Reshaping a nanobody against ribosomal protein L24

The nanobody covers a patch of ribosomal protein L24 from Agaricomycotina where short strands carry exposed hydrophobic side chains, bordered by charged residues in the nearby strands, loops and helix.

Target sequence: MSSPLSKELRSKHTTRSLPIRKDDEVLIVRGKYKGREGKVTQVYRKKWVIHVERVHVEKSNAATVPVGIHPSNVVITNLKLDSDRRAILERKGSKESAKTEKKESGDVEMVE

Starting nanobody: QVKLQESGGGLVQPGGSLRLSCASSVPVSSLIRMGWYRQAPGKQRELVAGISESGGPTYADSVKGRFTISRDDAKNTVFLQMNSLTTEDTAVYYCNAYEYEDDELDEYWGQGTQVTVSS

Here is the predicted structure of the unmutated complex.
Amino acid sequence: MSSPLSKELRSKHTTRSLPIRKDDEVLIVRGKYKGREGKVTQVYRKKWVIHVERVHVEKSNAATVPVGIHPSNVVITNLKLDSDRRAILERKGSKESAKTEKKESGDVEMVE
Amino acid sequence: QVKLQESGGGLVQPGGSLRLSCASSVPVSSLIRMGWYRQAPGKQRELVAGISESGGPTYADSVKGRFTISRDDAKNTVFLQMNSLTTEDTAVYYCNAYEYEDDELDEYWGQGTQVTVSS
């Protein structure tokens, strides 16, 4: 259950997406709540939705409830880092570097 | 490339007010979100307020009720009205914006404007 990273985070960590976690910061980029940002407060992997801080709907009785947001409709703008997450990012960065090094042994790196 | 230019910072007495402006080099209607962050000496940058493409505002708890963010599409400008200022509001205030195009989210920052609340 993954969400894309912002362009800046993609460059910094050499990866395009990560499994979304509670306390990551996201921006909603599609749907009714497009343009809203906030911290992820809940991840419901079974239902394939997240809840985002301050993103609620008002019911007819004036009560507010959290809105379920699909992870494909958000972009991660800031990562909550812990030791496990840093290890994942380092491994993904190493894999990408090793791929580039293997290509370099017999070829020049292709540039877009 | 989106360029952001802040203005309106300065020195003000406690209890006073300031209005910050952030002018955008592109139509603000083409930016999915604009907002304000601040950074006090020795502290991490923190969200102050944001305004979405649809005009829905968001505020940090520490400024809710005192600050108001607004958007003027005709002027390509976002404003932050800051009332009832205290010395704890002293910081460099940064405008930021997000552009979302072709499934890529890009982030832009202004250079910052100093706000100092002091008697």
């Amino acid at each position: 259950m993954s969400s894309p990273l912002s362009k800046e985070l993609r460059s910094k960590h050499t990866t395009r997406s990560l499994p979304i976690r509670k306390d990551d910061e996201v921006l909603i980029v599609r749907g009714k709540y497009k343009g809203r940002e906030g911290k992820v407060t809940q991840v419901y992997r079974k239902k394939w939705v997240i809840h985002v801080e301050r993103v609620h709907v008002e019911k007819s009785n004036a009560a507010t409830v959290p809105v379920g947001i699909h992870p494909s409709n958000v972009v991660i703008t800031n990562l909550k880092l812990d030791s496990d997450r840093r290890a994942i990012l380092e491994r993904k960065g190493s894999k990408e570097s090793a791929k580039t090094e293997k290509k370099e042994s017999g070829d020049v790196e292709m540039v877009e | 490339q989106v360029k952001l230019q802040e203005s309106g910072g300065g020195l003000v007495q406690p209890g006073g007010s300031l209005r910050l402006s952030c002018a955008s080099s592109v139509p603000v209607s083409s930016l999915i979100r604009m907002g304000w962050y601040r950074q006090a000496p020795g502290k991490q940058r923190e969200l102050v307020a944001g305004i979405s493409e649809s005009g829905g505002p968001t505020y940090a708890d520490s400024v809710k009720g005192r600050f108001t963010i607004s958007r003027d599409d005709a002027k390509n400008t976002v404003f932050l009205q800051m009332n009832s200022l205290t010395t704890e509001d002293t910081a460099v205030y940064y405008c930021n914006a997000y552009e979302y195009e072709d499934d890529e989210l890009d982030e832009y920052w202004g250079q910052g404007t100093q706000v100092t609340v002091s008697s």

All structures and outcomes here are computed predictions, and none has been measured. Residues are numbered sequentially along each chain, without an antibody numbering scheme. Each candidate alters the current lead, initially the starting nanobody, and is compared with it.

Problem: The binder's Glu107, in CDR3, lies near the like-charged Glu8 of the target. What does E107T do?

Solution: The candidate is expected to be a stronger binder and becomes the current lead. Thr107 rests against Glu8, and removing the repulsion is the likely benefit. The binder's Tyr59 also gains a backbone hydrogen bond to the target's Arg54.

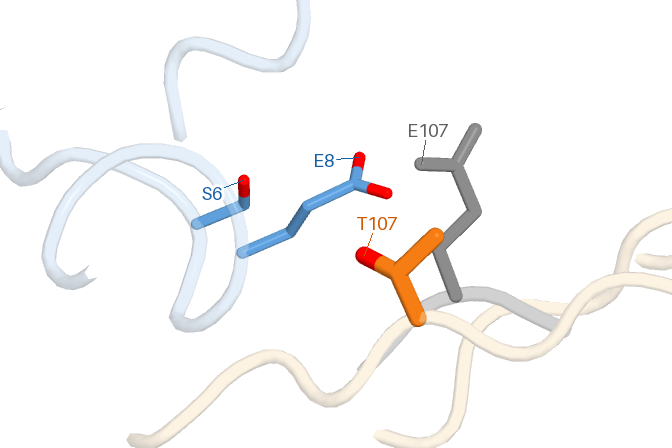
E107T beside the target's Ser6 and Glu8, with the old side chain gray, the new one orange and target residues blue. Dashes in these pictures mark polar contacts in a single prediction; the text follows the consensus of the predictions, so the two can differ.

Problem: The binder's Thr107 now touches the target's Glu8. How does the much larger ring of T107Y fare?

Solution: It ranks about the same, so threonine stays. Tyr107 touches Glu8 and hydrogen-bonds to it, while the Tyr59 bond is lost. Shedding the negative charge seems to matter more here than size.

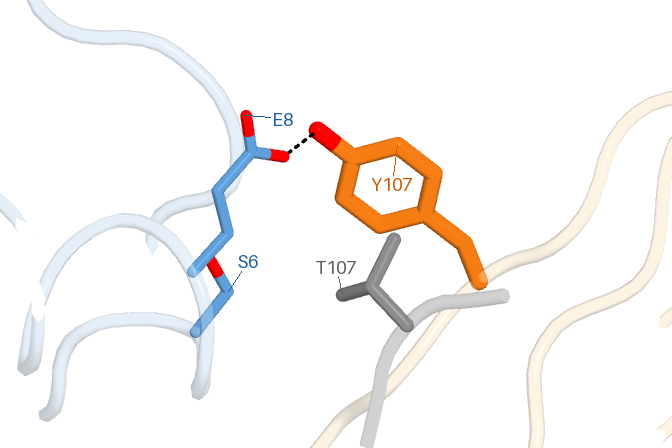
T107Y with the target's Ser6 and Glu8.

Problem: Leu105, in CDR3, nestles against the target's Ser6, Leu27 and Val75, and its backbone hydrogen-bonds to that of Lys7. What follows from L105Q?

Solution: This candidate ranks far lower and is set aside. No reliable binding arrangement emerges, so its contacts cannot be read. A polar amide probably suits this greasy spot poorly.

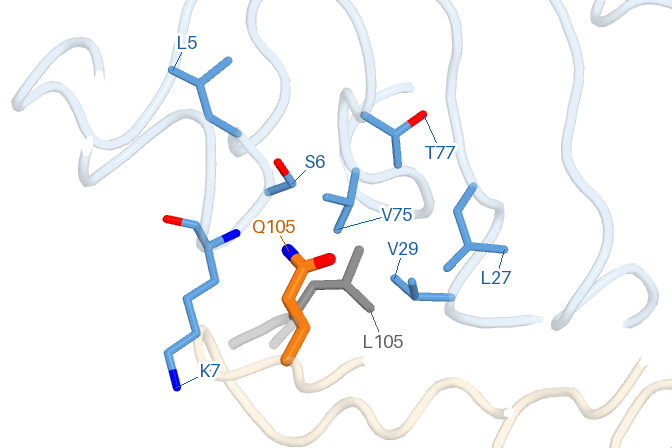
L105Q with target residues including Ser6, Lys7, Leu27 and Val75.

Problem: Arg33, in CDR1, lies against the target's Leu27 and Glu37 and forms a salt bridge with the latter. What happens with R33I?

Solution: The ranking holds level, and arginine is kept. Ile33 touches both residues without the salt bridge, while the binder's Ser52 and Ser54 gain hydrogen bonds to the target's backbone. The charge may be dispensable, or those bonds may compensate.

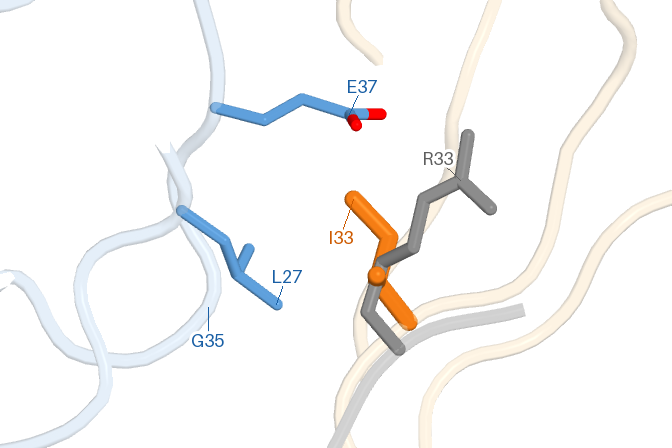
R33I with the target's Leu27, Gly35 and Glu37.

Problem: Can L105H put a ring where the binder's leucine meets the target's Ser6, Leu27 and Val75?

Solution: A much weaker binder is expected, and Leu105 stays. The nanobody cannot be placed on the target with confidence. Like glutamine, histidine brings polar atoms to a largely hydrophobic site, a plausible cause.

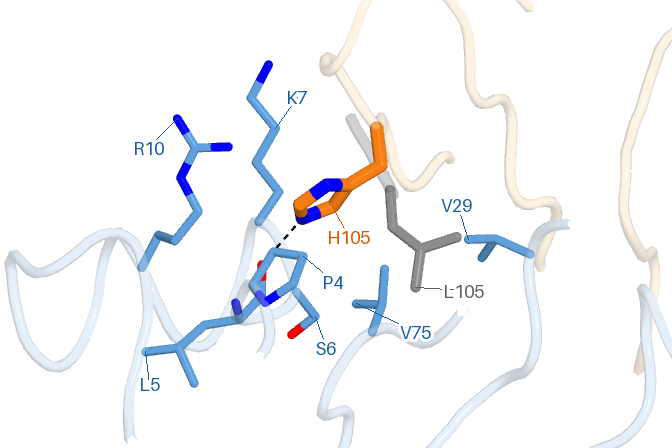
L105H with target residues including Ser6, Lys7, Val29 and Val75.

Problem: Tyr59, in CDR2, hydrogen-bonds through its backbone to the target's Arg54. What is the effect of Y59F?

Solution: The two rank alike, and the current lead stands. Phe59 makes the same bond, which needs no side-chain hydroxyl.

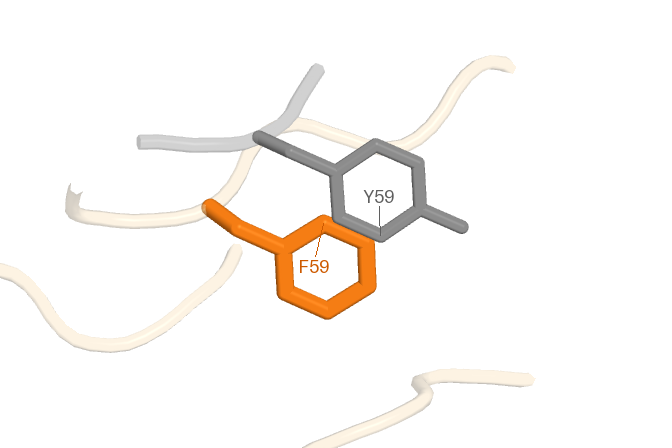
Y59F, with no target residue close enough to be drawn.

Problem: How does R33H compare with the binder's arginine, which touches the target's Leu27 and pairs with Glu37?

Solution: No real difference is predicted, so Arg33 remains. His33 touches both residues and hydrogen-bonds to the backbone of the target's Gly35. Again, covering this spot appears sufficient without a salt bridge.

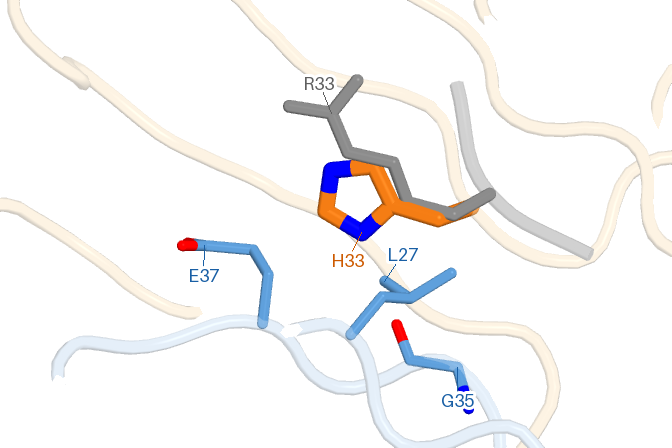
R33H with the target's Leu27, Gly35 and Glu37.

Problem: In the current lead, Thr58 of CDR2 leans on the target's Glu37. What comes of T58D?

Solution: The candidate ranks higher and takes over as the current lead. Asp58 lies along the target's Arg36 and forms a salt bridge with it, the likely source of the gain. The binder's Tyr37 and Tyr98 also acquire hydrogen bonds to Glu37, and Arg33 gains one to the Gly35 backbone.

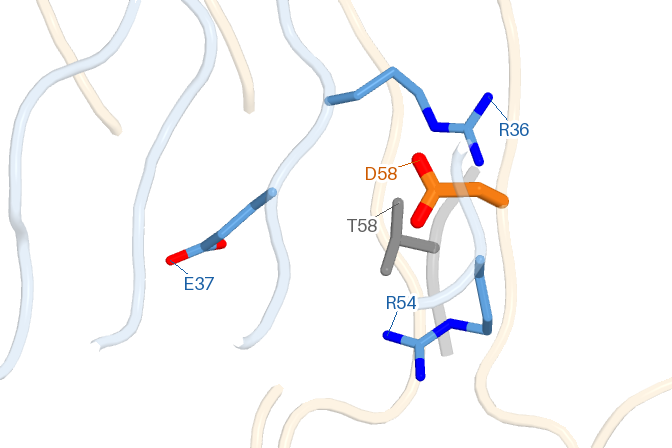
T58D with the target's Arg36, Glu37 and Arg54.

Problem: The binder's Arg33 now bonds to the target's Gly35 and Glu37 while touching Leu27. Where does R33L land?

Solution: It comes out about even and is not adopted. Leu33 gives up both polar links but still touches Leu27 and Glu37, further suggesting that nonpolar contact can serve here.

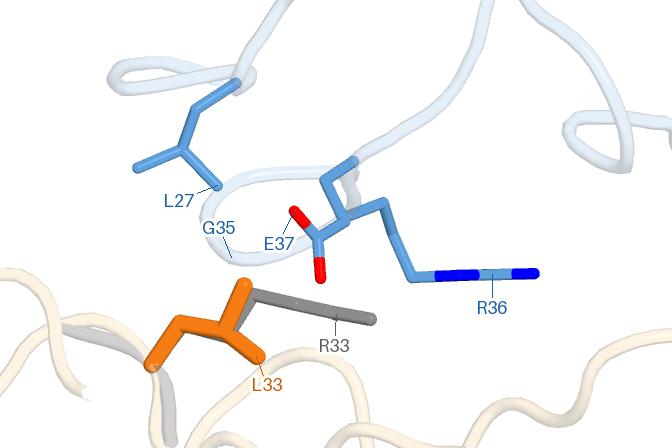
R33L with the target's Leu27, Gly35, Arg36 and Glu37.

Problem: What if R33Y replaces that same arginine, with its contacts to the target's Leu27, Gly35 and Glu37?

Solution: The result is expected to be a weaker binder, and arginine stays. Tyr33 touches Leu27 and hydrogen-bonds to Glu37, so the contacts do not explain the drop. Its large, rigid ring may fit less easily than the other side chains tried.

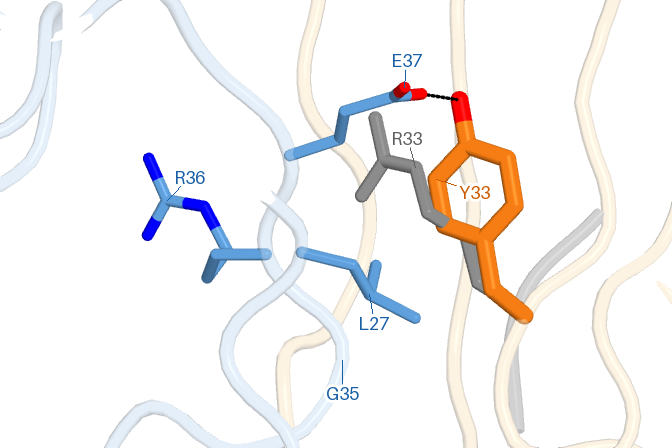
R33Y with the target's Leu27, Gly35, Arg36 and Glu37.

Problem: Asp106, in CDR3, forms a salt bridge with the target's Lys7 but also sits near Glu8. What does D106T bring?

Solution: It ranks higher and becomes the current lead. Thr106 only grazes Lys7 and Glu8. Relief from repulsion by Glu8 apparently outweighs the lost salt bridge, echoing the change at position 107.

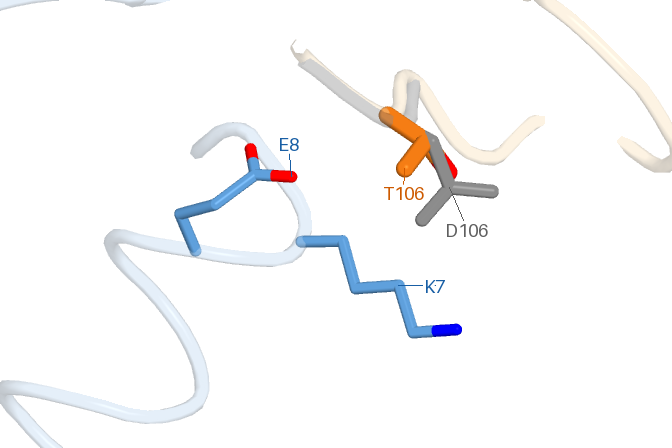
D106T with the target's Lys7 and Glu8.

Problem: The binder's Leu105 still sits against the target's Ser6, Leu27 and Val75, with its backbone bonded to Lys7. How does L105R perform?

Solution: The candidate falls far lower in rank and is dropped. Arg105 touches Leu27 and Thr77 and reaches the target's Glu37 for a salt bridge, abandoning Ser6, Val75 and the backbone bond. The binder's Tyr100 also loses its hydrogen bond to the target's Arg30. A long, charged side chain seems to unseat the loop.

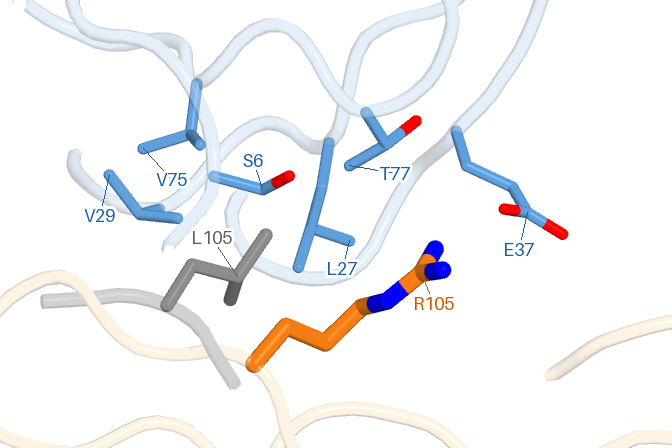
L105R with target residues including Leu27, Glu37, Val75 and Thr77.

Problem: Tyr100, in CDR3, covers the target's Val29 and hydrogen-bonds to Arg30. What does Y100W change?

Solution: Predicted binding is essentially unchanged, and tyrosine is retained. Trp100 loses the hydrogen bond but spreads over Val75 as well as Val29, perhaps an even trade.

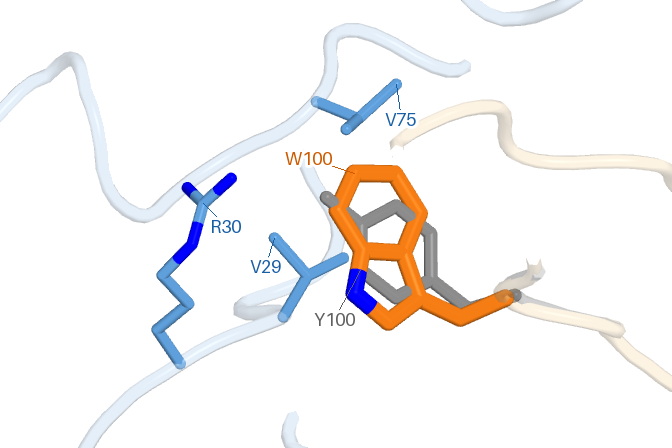
Y100W with the target's Val29, Arg30 and Val75.

Problem: The binder's Asp58 lies along the target's Arg36 and pairs with its charge. What results from D58S?

Solution: This candidate is expected to be a weaker binder, so Asp58 stays. Ser58 scarcely reaches Arg36. With both threonine and serine ranking below aspartate, the negative charge is probably what this position rewards.

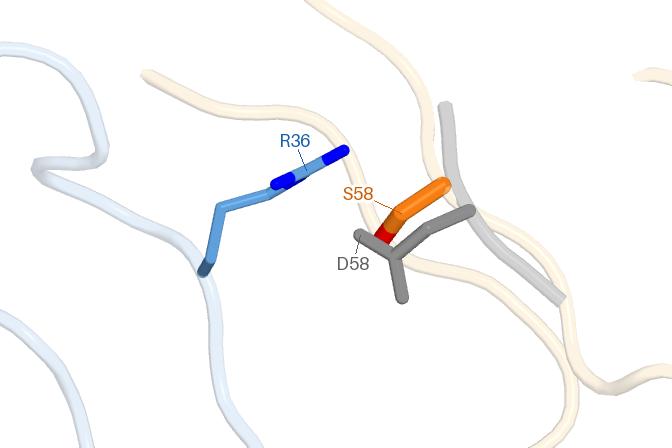
D58S with the target's Arg36.

Problem: How does L105V handle the binder leucine's contacts with the target's Ser6, Lys7, Leu27 and Val75?

Solution: It ranks on a par with the current lead, which is kept. Val105 preserves those contacts, including the backbone bond. The site appears to need an aliphatic side chain while allowing some latitude in length.

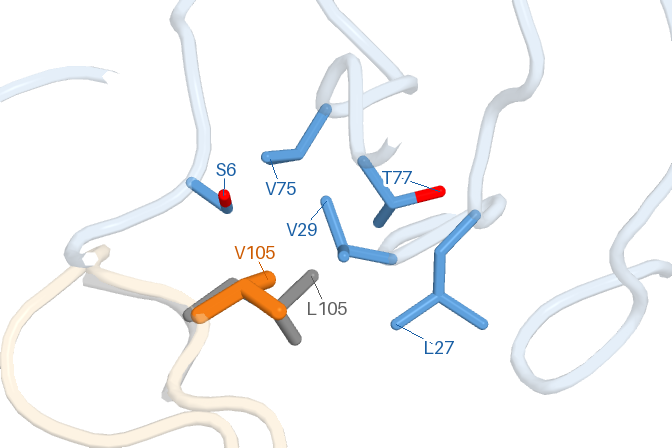
L105V with the target's Ser6, Leu27, Val29, Val75 and Thr77.

Problem: Ser54, in CDR2, hydrogen-bonds to the backbone of the target's Lys34. What does S54D do there?

Solution: The ranking scarcely moves, and serine stays. Asp54 makes no lasting contact with the target, while the binder's Glu53 regains a salt bridge to Lys34, possibly offsetting the loss.

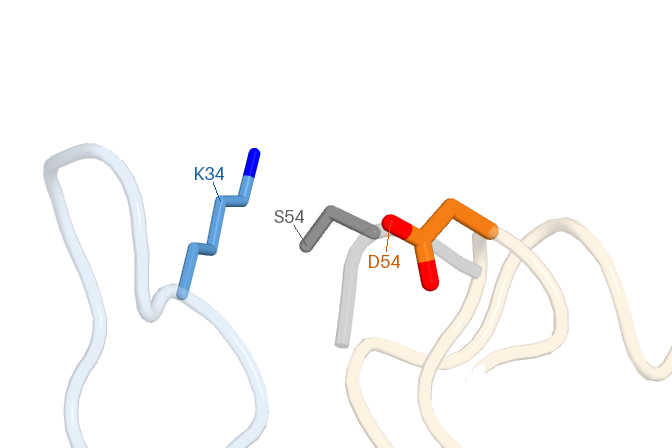
S54D with the target's Lys34.

The best design overall carries T58D+D106T+E107T. It ranks far higher than the starting nanobody, and its interface is predicted with confidence.

Final nanobody: QVKLQESGGGLVQPGGSLRLSCASSVPVSSLIRMGWYRQAPGKQRELVAGISESGGPDYADSVKGRFTISRDDAKNTVFLQMNSLTTEDTAVYYCNAYEYEDDELTTYWGQGTQVTVSS

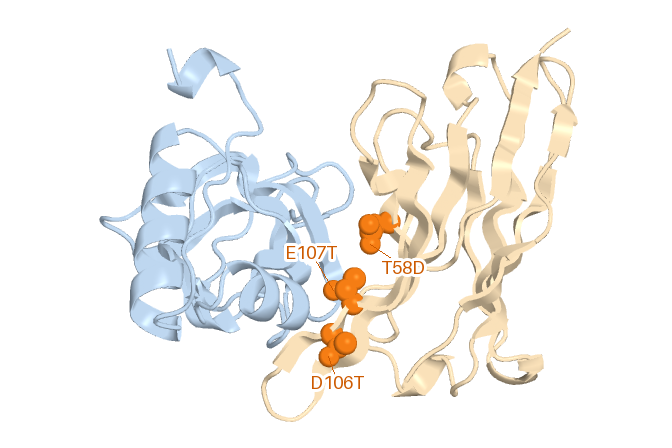
The whole final complex, with the target pale blue, the binder pale orange and the side chains that differ from the start shown as orange spheres.

The predictions favor, above all, an aliphatic side chain at binder position 105, leucine or valine, against the target's Leu27 and Val75, with its backbone bonded to Lys7. Glutamine, histidine and arginine are to be avoided there. The binder's Ile32 and Tyr98, never varied, add to the cover over the target's Leu27, while tyrosine or tryptophan at position 100 covers Val29. Position 33 accepts arginine, isoleucine, leucine or histidine, but fares worse with tyrosine.

Around that hydrophobic center, the predictions favor matching the local charge. Binder position 58 does best with aspartate facing the target's Arg36. Positions 106 and 107 do better with neutral threonine than with acidic side chains near the target's Glu8, even at the price of a salt bridge to Lys7.